The target is 5-formyltetrahydrofolate cyclo-ligase from Bacteroidota: MDKNTLRKVYLEKRRFLSQSEYERRNHLLYHRLIEFQQIHQFHCIHTFIPIKENKEPDTFPFIQYLWSNESNVEVITAISDLNSPILNHVQITEGTTFLENKWGIPEPQNSAPYPINKIDCVLVPMVVGSKTGHRIGYGKGYYDRFLQSCKDTTQFVGVTLGPLLEGDAFAGEFDIPMHSMITPFEVVEIK

The starting binder is a nanobody of 120 residues: QVQLQESGGGLVQAGGSLRLSCAASGSISSSDDFGWYRQAPGKQRELVAAIFDASKISYANSVKGRFTISRDNAANTVYLQMNSLKPEDTAVYYCNVDVDYGFYRLKAYWGQGTQVTVSS

Predicted complex (target, then binder):
Amino acid sequence: MDKNTLRKVYLEKRRFLSQSEYERRNHLLYHRLIEFQQIHQFHCIHTFIPIKENKEPDTFPFIQYLWSNESNVEVITAISDLNSPILNHVQITEGTTFLENKWGIPEPQNSAPYPINKIDCVLVPMVVGSKTGHRIGYGKGYYDRFLQSCKDTTQFVGVTLGPLLEGDAFAGEFDIPMHSMITPFEVVEIK
Amino acid sequence: QVQLQESGGGLVQAGGSLRLSCAASGSISSSDDFGWYRQAPGKQRELVAAIFDASKISYANSVKGRFTISRDNAANTVYLQMNSLKPEDTAVYYCNVDVDYGFYRLKAYWGQGTQVTVSS
């Protein structure tokens, strides 16, 4: 099954999670993210802000945990630029206000640009991932371009709510692999 | 906003044919991904056919060779030609588009569905 077909199939499976299963998986994911941070002690974490209507993994409880419990950790997120295919990156704090744009995507307001070279961990959203560290994202290569610009020591952590695939026949030669995969069900470190 | 309306469902004898239509309105691009899904009673919704990037076509194995997806860009309409229909093709058929908001986000739009019933 090719990448485009897998993306469409797994996006649909995710969108049809019941609300109770979505909440259960996010609760499990939250605890795995906390444990992962406690082991690795990252200082500058780039994360996505979930669109809950799309049943994306809910990273916000983890972000709130960082703000409440790890005062030396900076939290960074991407925002859209309608005039550019390149992601823009800004710091967010507990006081940051989020407003939905015209597509319903929550975006931080009045946040300053943040230098990519300070980021030591990126939580990478994915539709489905493999135990080999490969992912299917939303398409268009935005994250692959962003990850290419990160420093060599930055850890790439794929995050999804579904189980990981065993194989990676879908993976392209130029796709950037993850260093770790985190689901509600397991953490897999690839290197 | 995007709205999708399916038509062309109905009752047909096994071996027969139907053509489903999905009229789309609103802000969509020719490169947005279109799909036909179906849901039989008591089963999960499954992908039947899709058009990716305006031209790349995929079919579920169970319909390959019998169903054909096509698109009329001028009419903003997607079709599903269903030939050699079997009782197991009985389902509500849904049209879907995944619209790329251009920054690692997709939003799904769905039609209301059209019933296809294949009698033995």
């Amino acid at each position: 099954m090719d990448k485009n077909t897998l993306r469409k199939v797994y996006l649909e499976k995710r969108r049809f999670l019941s609300q109770s299963e979505y909440e259960r998986r996010n609760h499990l994911l939250y605890h795995r993210l906390i444990e992962f941070q406690q082991i690795h002690q990252f200082h500058c974490i780039h994360t996505f802000i979930p669109i809950k209507e799309n049943k994306e993994p809910d990273t916000f409880p983890f972000i709130q945990y960082l703000w409440s419990n790890e005062s030396n950790v900076e939290v960074i997120t991407a925002i859209s630029d309608l005039n550019s295919p390149i992601l823009n990156h800004v710091q967010i704090t507990e006081g940051t206000t989020f407003l939905e744009n015209k597509w319903g995507i929550p975006e931080p307001q009045n946040s300053a640009p943040y230098p990519i070279n300070k980021i030591d961990c990126v939580l990478v959203p994915m539709v489905v991932g493999s135990k080999t560290g490969h992912r299917i994202g939303y398409g268009k290569g935005y994250y692959d371009r962003f990850l290419q610009s990160c420093k060599d020591t930055t850890q790439f952590v794929g995050v999804t709510l579904g189980p990981l695939l065993e194989g990676d026949a879908f993976a392209g030669e130029f796709d950037i692999p993850m260093h770790s995969m985190i689901t509600p069900f397991e953490v897999v470190e690839i290197k | 906003q995007v709205q999708l309306q399916e038509s062309g469902g109905g009752l047909v004898q096994a071996g027969g044919s139907l053509r489903l239509s999905c009229a789309a309105s609103g802000s969509i691009s020719s490169s947005d991904d279109f799909g036909w899904y179906r849901q039989a009673p008591g089963k999960q919704r499954e992908l039947v056919a899709a058009i990716f990037d305006a031209s790349k076509i995929s079919y579920a194995n169970s319909v390959k060779g019998r169903f054909t997806i096509s698109r009329d860009n001028a009419a903003n309409t997607v079709y599903l030609q269903m030939n050699s229909l079997k009782p197991e093709d009985t389902a509500v058929y849904y049209c879907n588009v995944d619209v790329d908001y251009g920054f690692y986000r997709l939003k799904a739009y769905w039609g209301q569905g059209t019933q296809v019933t294949v009698s033995s």

The site includes a helical stretch of the target bearing K8, E12 and R15, and loops that mix hydrophobic residues such as I51 and Y138 with charged ones such as E56 and K140. The nanobody lays its framework and CDR2 against the helix, while CDR3 spans helix and loops. Numbering runs sequentially along each chain, without an antibody scheme. Every structure and change in binding here is computed, not measured.

Is the D33E variant a stronger binder than the starting design, or a weaker one? A weaker one, by prediction. In CDR1, D33 only grazes the target's K8. Glutamate keeps the charge and adds just a methylene, yet the nanobody can no longer be placed confidently on the target. So faint a contact does not explain the loss.

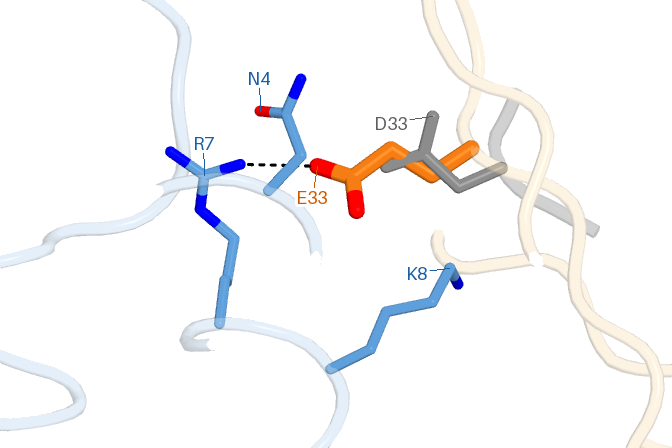
D33E beside target N4, R7 and K8, with the old side chain gray, the new one orange and the target's residues blue. The close-ups each come from a single predicted structure, whose polar contacts are dashed; the text goes by what most predictions agree on, which may be fewer bonds.

Does G102D improve, impair or maintain binding? It is predicted to impair it. This CDR3 glycine brushes the target's Y142, and aspartate leaves no reliable bound arrangement. The loop may need glycine's flexibility or small size.

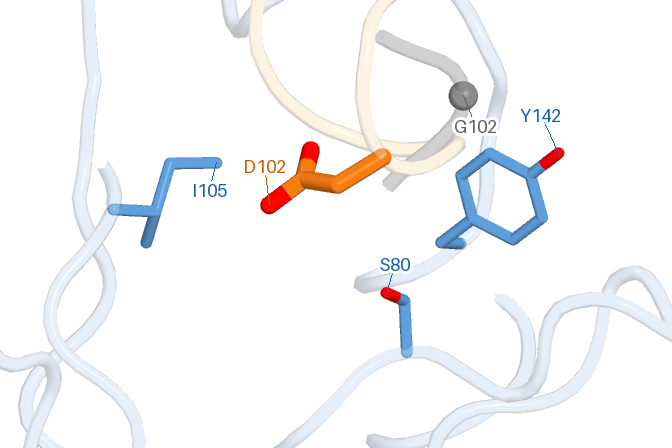
G102D with target S80, I105 and Y142.

Suppose CDR3 carries R105L+K107H. Is the nanobody a poorer binder? Yes, it is expected to be. R105 hydrogen-bonds to the backbone of target I49 and rests against target I51 and I105, while K107 forms a salt bridge with target E53. The variant's placement is uncertain. Losing positive charge may matter, but neither swap can be blamed alone.

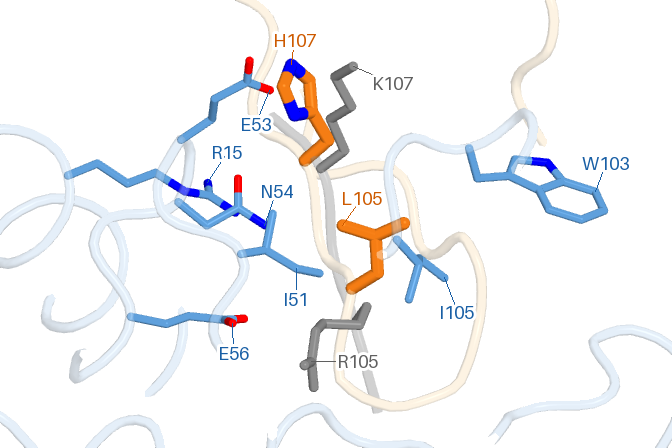
R105L+K107H with target I51, E53, E56 and I105.

Which describes R105K, stronger or weaker? Neither; predicted binding is about equal. Lysine keeps the charge and the packing against target I51 and I105 but drops the backbone hydrogen bond, which therefore seems dispensable. The starting design stays.

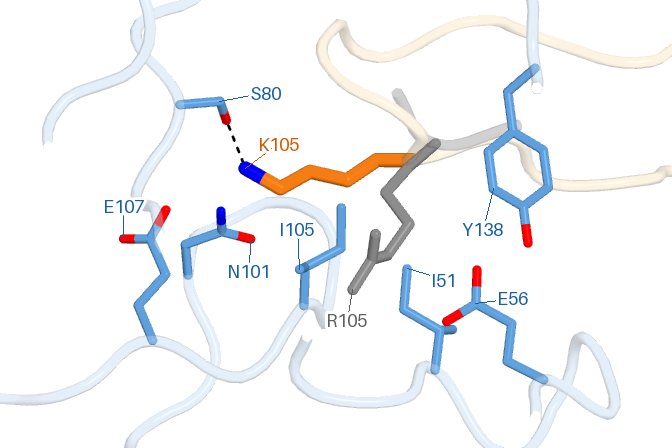
R105K with target I51, E56 and I105.

What would you estimate for D33S? It likely impairs binding, according to the model. Serine is small and neutral, and the light touch on target K8 gives way to an uncertain complex. With glutamate also worse, aspartate's length and charge may both count.

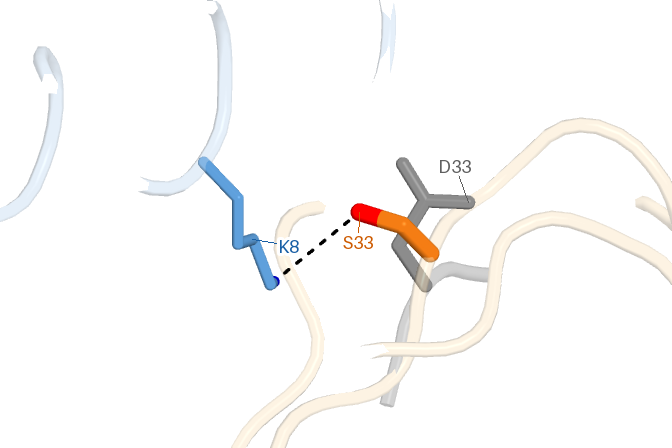
D33S beside target K8.

Would S58Q+F103E make a poorer binder? Yes, as computed. S58 in CDR2 hydrogen-bonds to target T5, and F103 in CDR3 lies against target S80 and L87. With both replaced, no convincing complex emerges. A carboxylate plausibly suits a leucine neighbour poorly, though the longer glutamine could also be responsible.

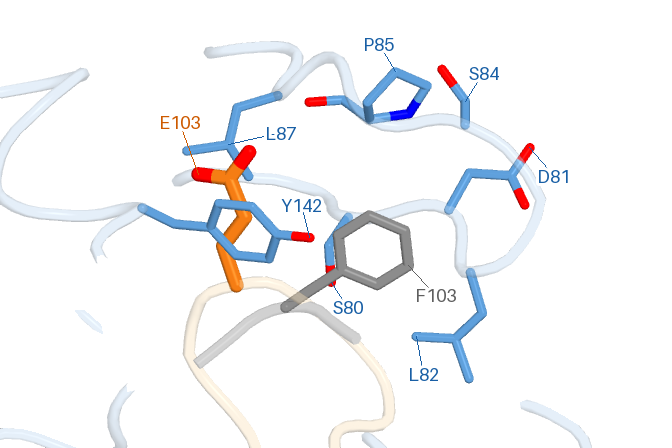
F103E with target S80, L87 and Y142.

Is Y104M+R105H stronger or weaker than the starting design? Stronger, in the prediction, and it becomes the best design so far. Where Y104 in CDR3 leans on target Y138, the flexible methionine also reaches target F48 and P125. H105 keeps the packing against target I51 and I105, and its hydrogen bond goes to target E56 instead of the I49 backbone. Either swap, or both, could supply the gain.

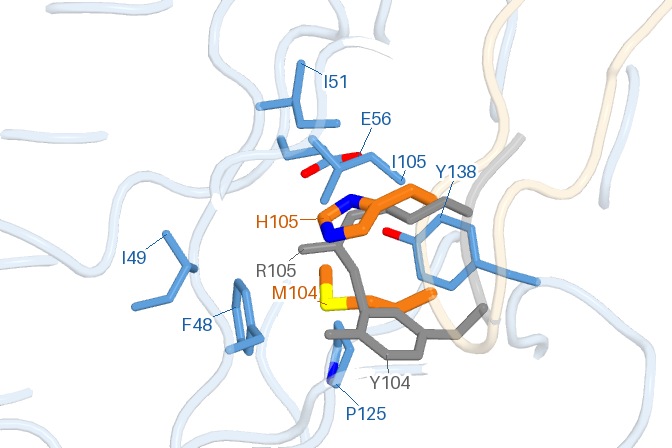
Y104M+R105H with target F48, I51, E56, P125 and Y138.

On this new background, does D33Y help, hurt or change nothing? It hurts predicted binding badly. A bulky ring replaces the aspartate that skims target K8, and the model finds no dependable fit. Aspartate may support the nanobody's own loop shape, though the contacts cannot show that.

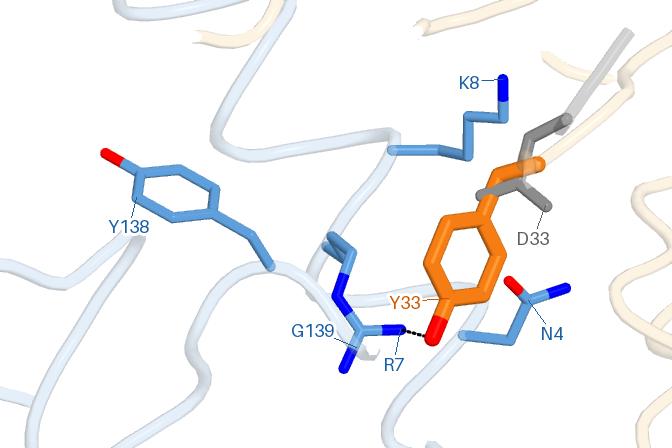
D33Y with target R7, K8 and Y138.

Suppose S31R is present. Does binding suffer? No, it is modelled as about the same, and the swap is not kept. S31 in CDR1 scarcely meets target K140, and arginine puts a like charge beside it. Elsewhere, hydrogen bonds to target K8 appear, while binder M104 trades target F48 and P125 for Y143. Gains and losses may cancel.

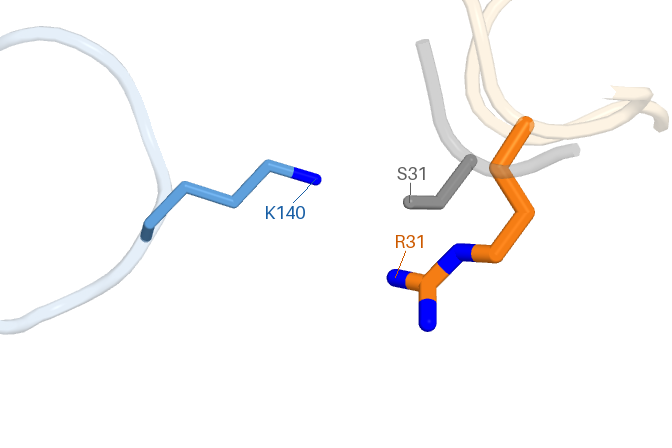
S31R beside target K140.

Does D100R give a stronger binder or a weaker one? A far stronger one, by computation, and it is carried forward. D100 in CDR3 rests against target K140. Arginine keeps that contact and adds a hydrogen bond to the backbone of target Y138, despite nearing the positive target R7. Its long reach and hydrogen-bond donors apparently outweigh the repulsion, so judging by charge alone would mislead.

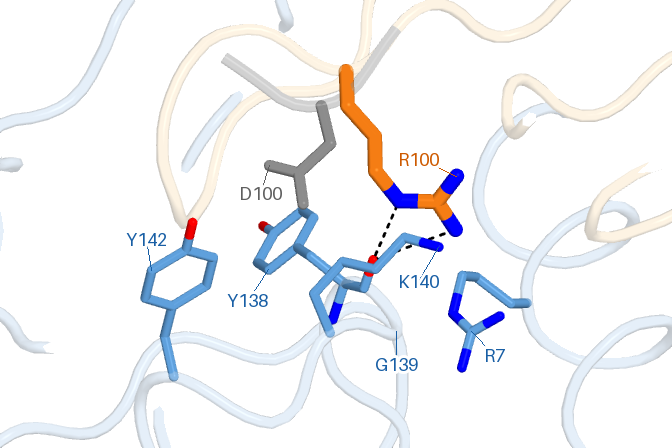
D100R with target R7, Y138 and K140.

How should D53S affect binding? It is expected to maintain it. Neither residue at this CDR2 position holds a lasting contact with the target, and binder F52 loses its packing against target T5 at little apparent cost. D53 stays.

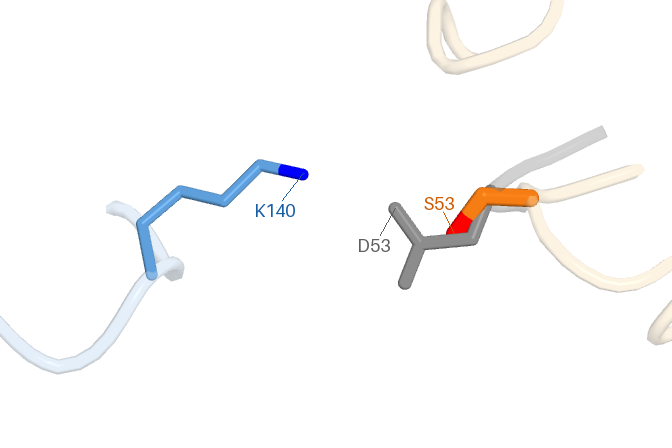
D53S beside target K140.

Imagine G35W+M104F. Is that a poorer binder? Yes, the prediction is poorer. In CDR1, tryptophan presses on target K8, which glycine hardly reaches, and F104 adds target Y143 to methionine's partners. But binder L47 loses target K8, and binder F52 loses target T5 and K8. The added bulk may displace existing packing, although the two swaps are not separated.

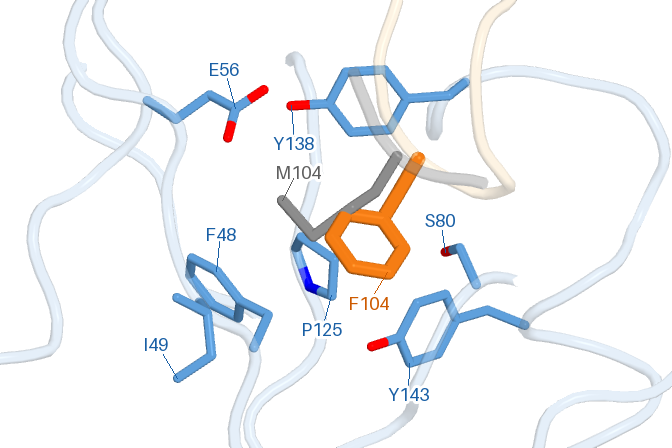
M104F with target F48, P125, Y138 and Y143.

Is M104W stronger or weaker than the best design so far? Weaker, as modelled. Tryptophan keeps target P125 and Y138, loses F48, and gains A78 and Y143, the very target residues that binder F103 now loses. The neighbouring rings seem to compete for one surface.

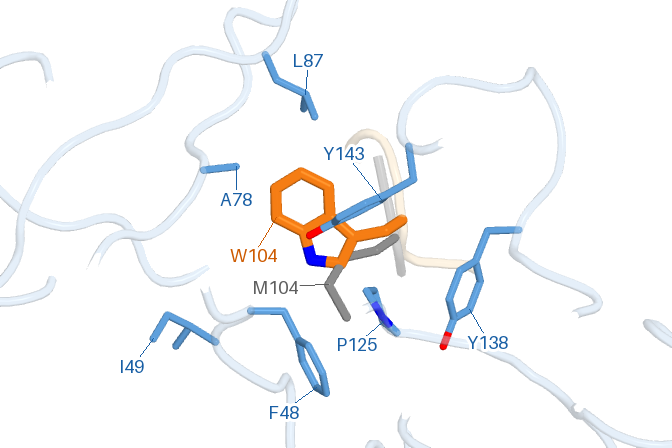
M104W with target A78, P125, Y138 and Y143.

Will K56N improve, impair or maintain binding? The prediction is that it maintains it. This CDR2 lysine grazes target N4, and asparagine grazes target D2 and N4, so little seems to depend on either. K56 is retained.

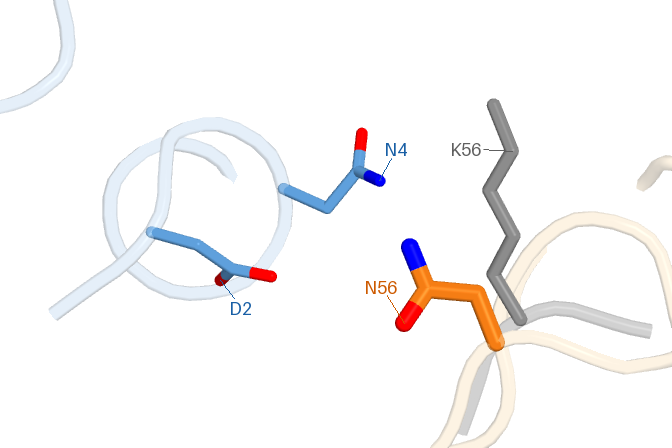
K56N with target D2 and N4.

With S58L+H105M, would the nanobody bind more poorly? Yes, far more poorly, the model suggests. Leucine gives up serine's hydrogen bond to target T5 for glancing contact with target K8 and V9. Methionine still lies against target I51 and I105 but loses the bond to target E56. Packing along the target helix also thins, despite new hydrogen bonds to N4 and E12. Removing two polar anchors is a plausible cause, with each one's share unknown.

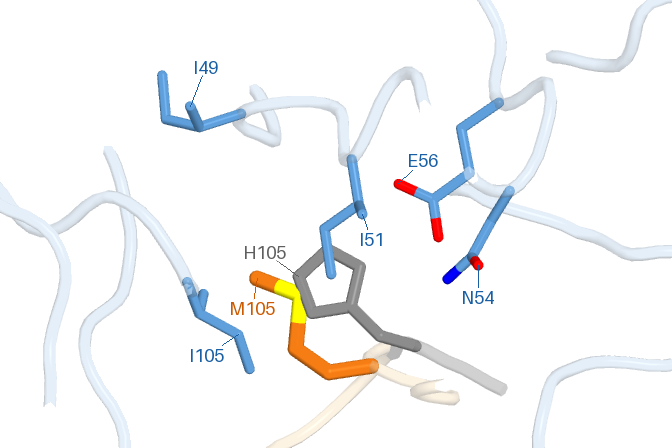
H105M with target I51, E56 and I105.

Which fits M104R, a stronger binder or a weaker one? A stronger one is predicted, and the swap is kept. Arginine preserves methionine's packing against target P125 and Y138 and exchanges target F48 for I51. It also hydrogen-bonds to the backbone of target I49 and forms a salt bridge with target E56. Binder H105 shifts its bonding from E56 to target N54 and the backbone of target W103, while binder K107 regains its salt bridge with target E53. This pocket appears to reward a slender hydrocarbon stem with a charged tip.

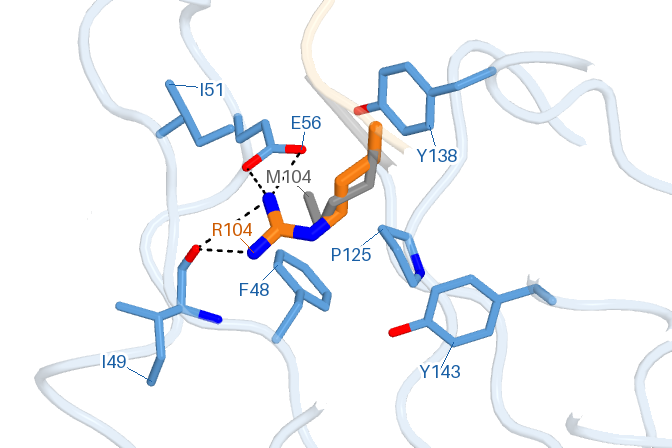
M104R with target I49, I51, E56, P125 and Y138.

The best design overall carries D100R+Y104R+R105H, has a confidently modelled interface and is predicted to bind far better than the start: QVQLQESGGGLVQAGGSLRLSCAASGSISSSDDFGWYRQAPGKQRELVAAIFDASKISYANSVKGRFTISRDNAANTVYLQMNSLKPEDTAVYYCNVDVRYGFRHLKAYWGQGTQVTVSS

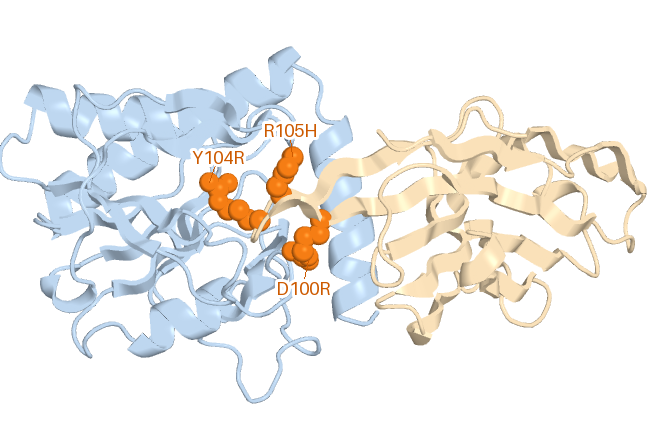
The whole final complex, with the target pale blue, the binder pale orange and the side chains changed by D100R+Y104R+R105H as orange spheres.

What, then, does this target want? The predictions favor a CDR3 that combines packing with polar bonds: arginine at 100 to reach the backbone of target Y138, arginine at 104 to pair with target E56, and a polar residue such as histidine at 105. Around these, the best design keeps the aromatic F103 against target L87, K107 paired with target E53, and the acidic D98 paired with target K8 and R15. Binder Y37, L47, F52 and W110 cover the helix, with the small hydroxyl of S58 bonded to target T5.

The predictions also favor leaving binder D33 and G102 alone, faint as their contacts are. They argue against tryptophan at 104 and, less directly because those swaps come in pairs, against bulk at 35, an acid at 103 and hydrophobic replacements at 58 and 105. The swaps tried at binder positions 31, 53 and 56 make little predicted difference.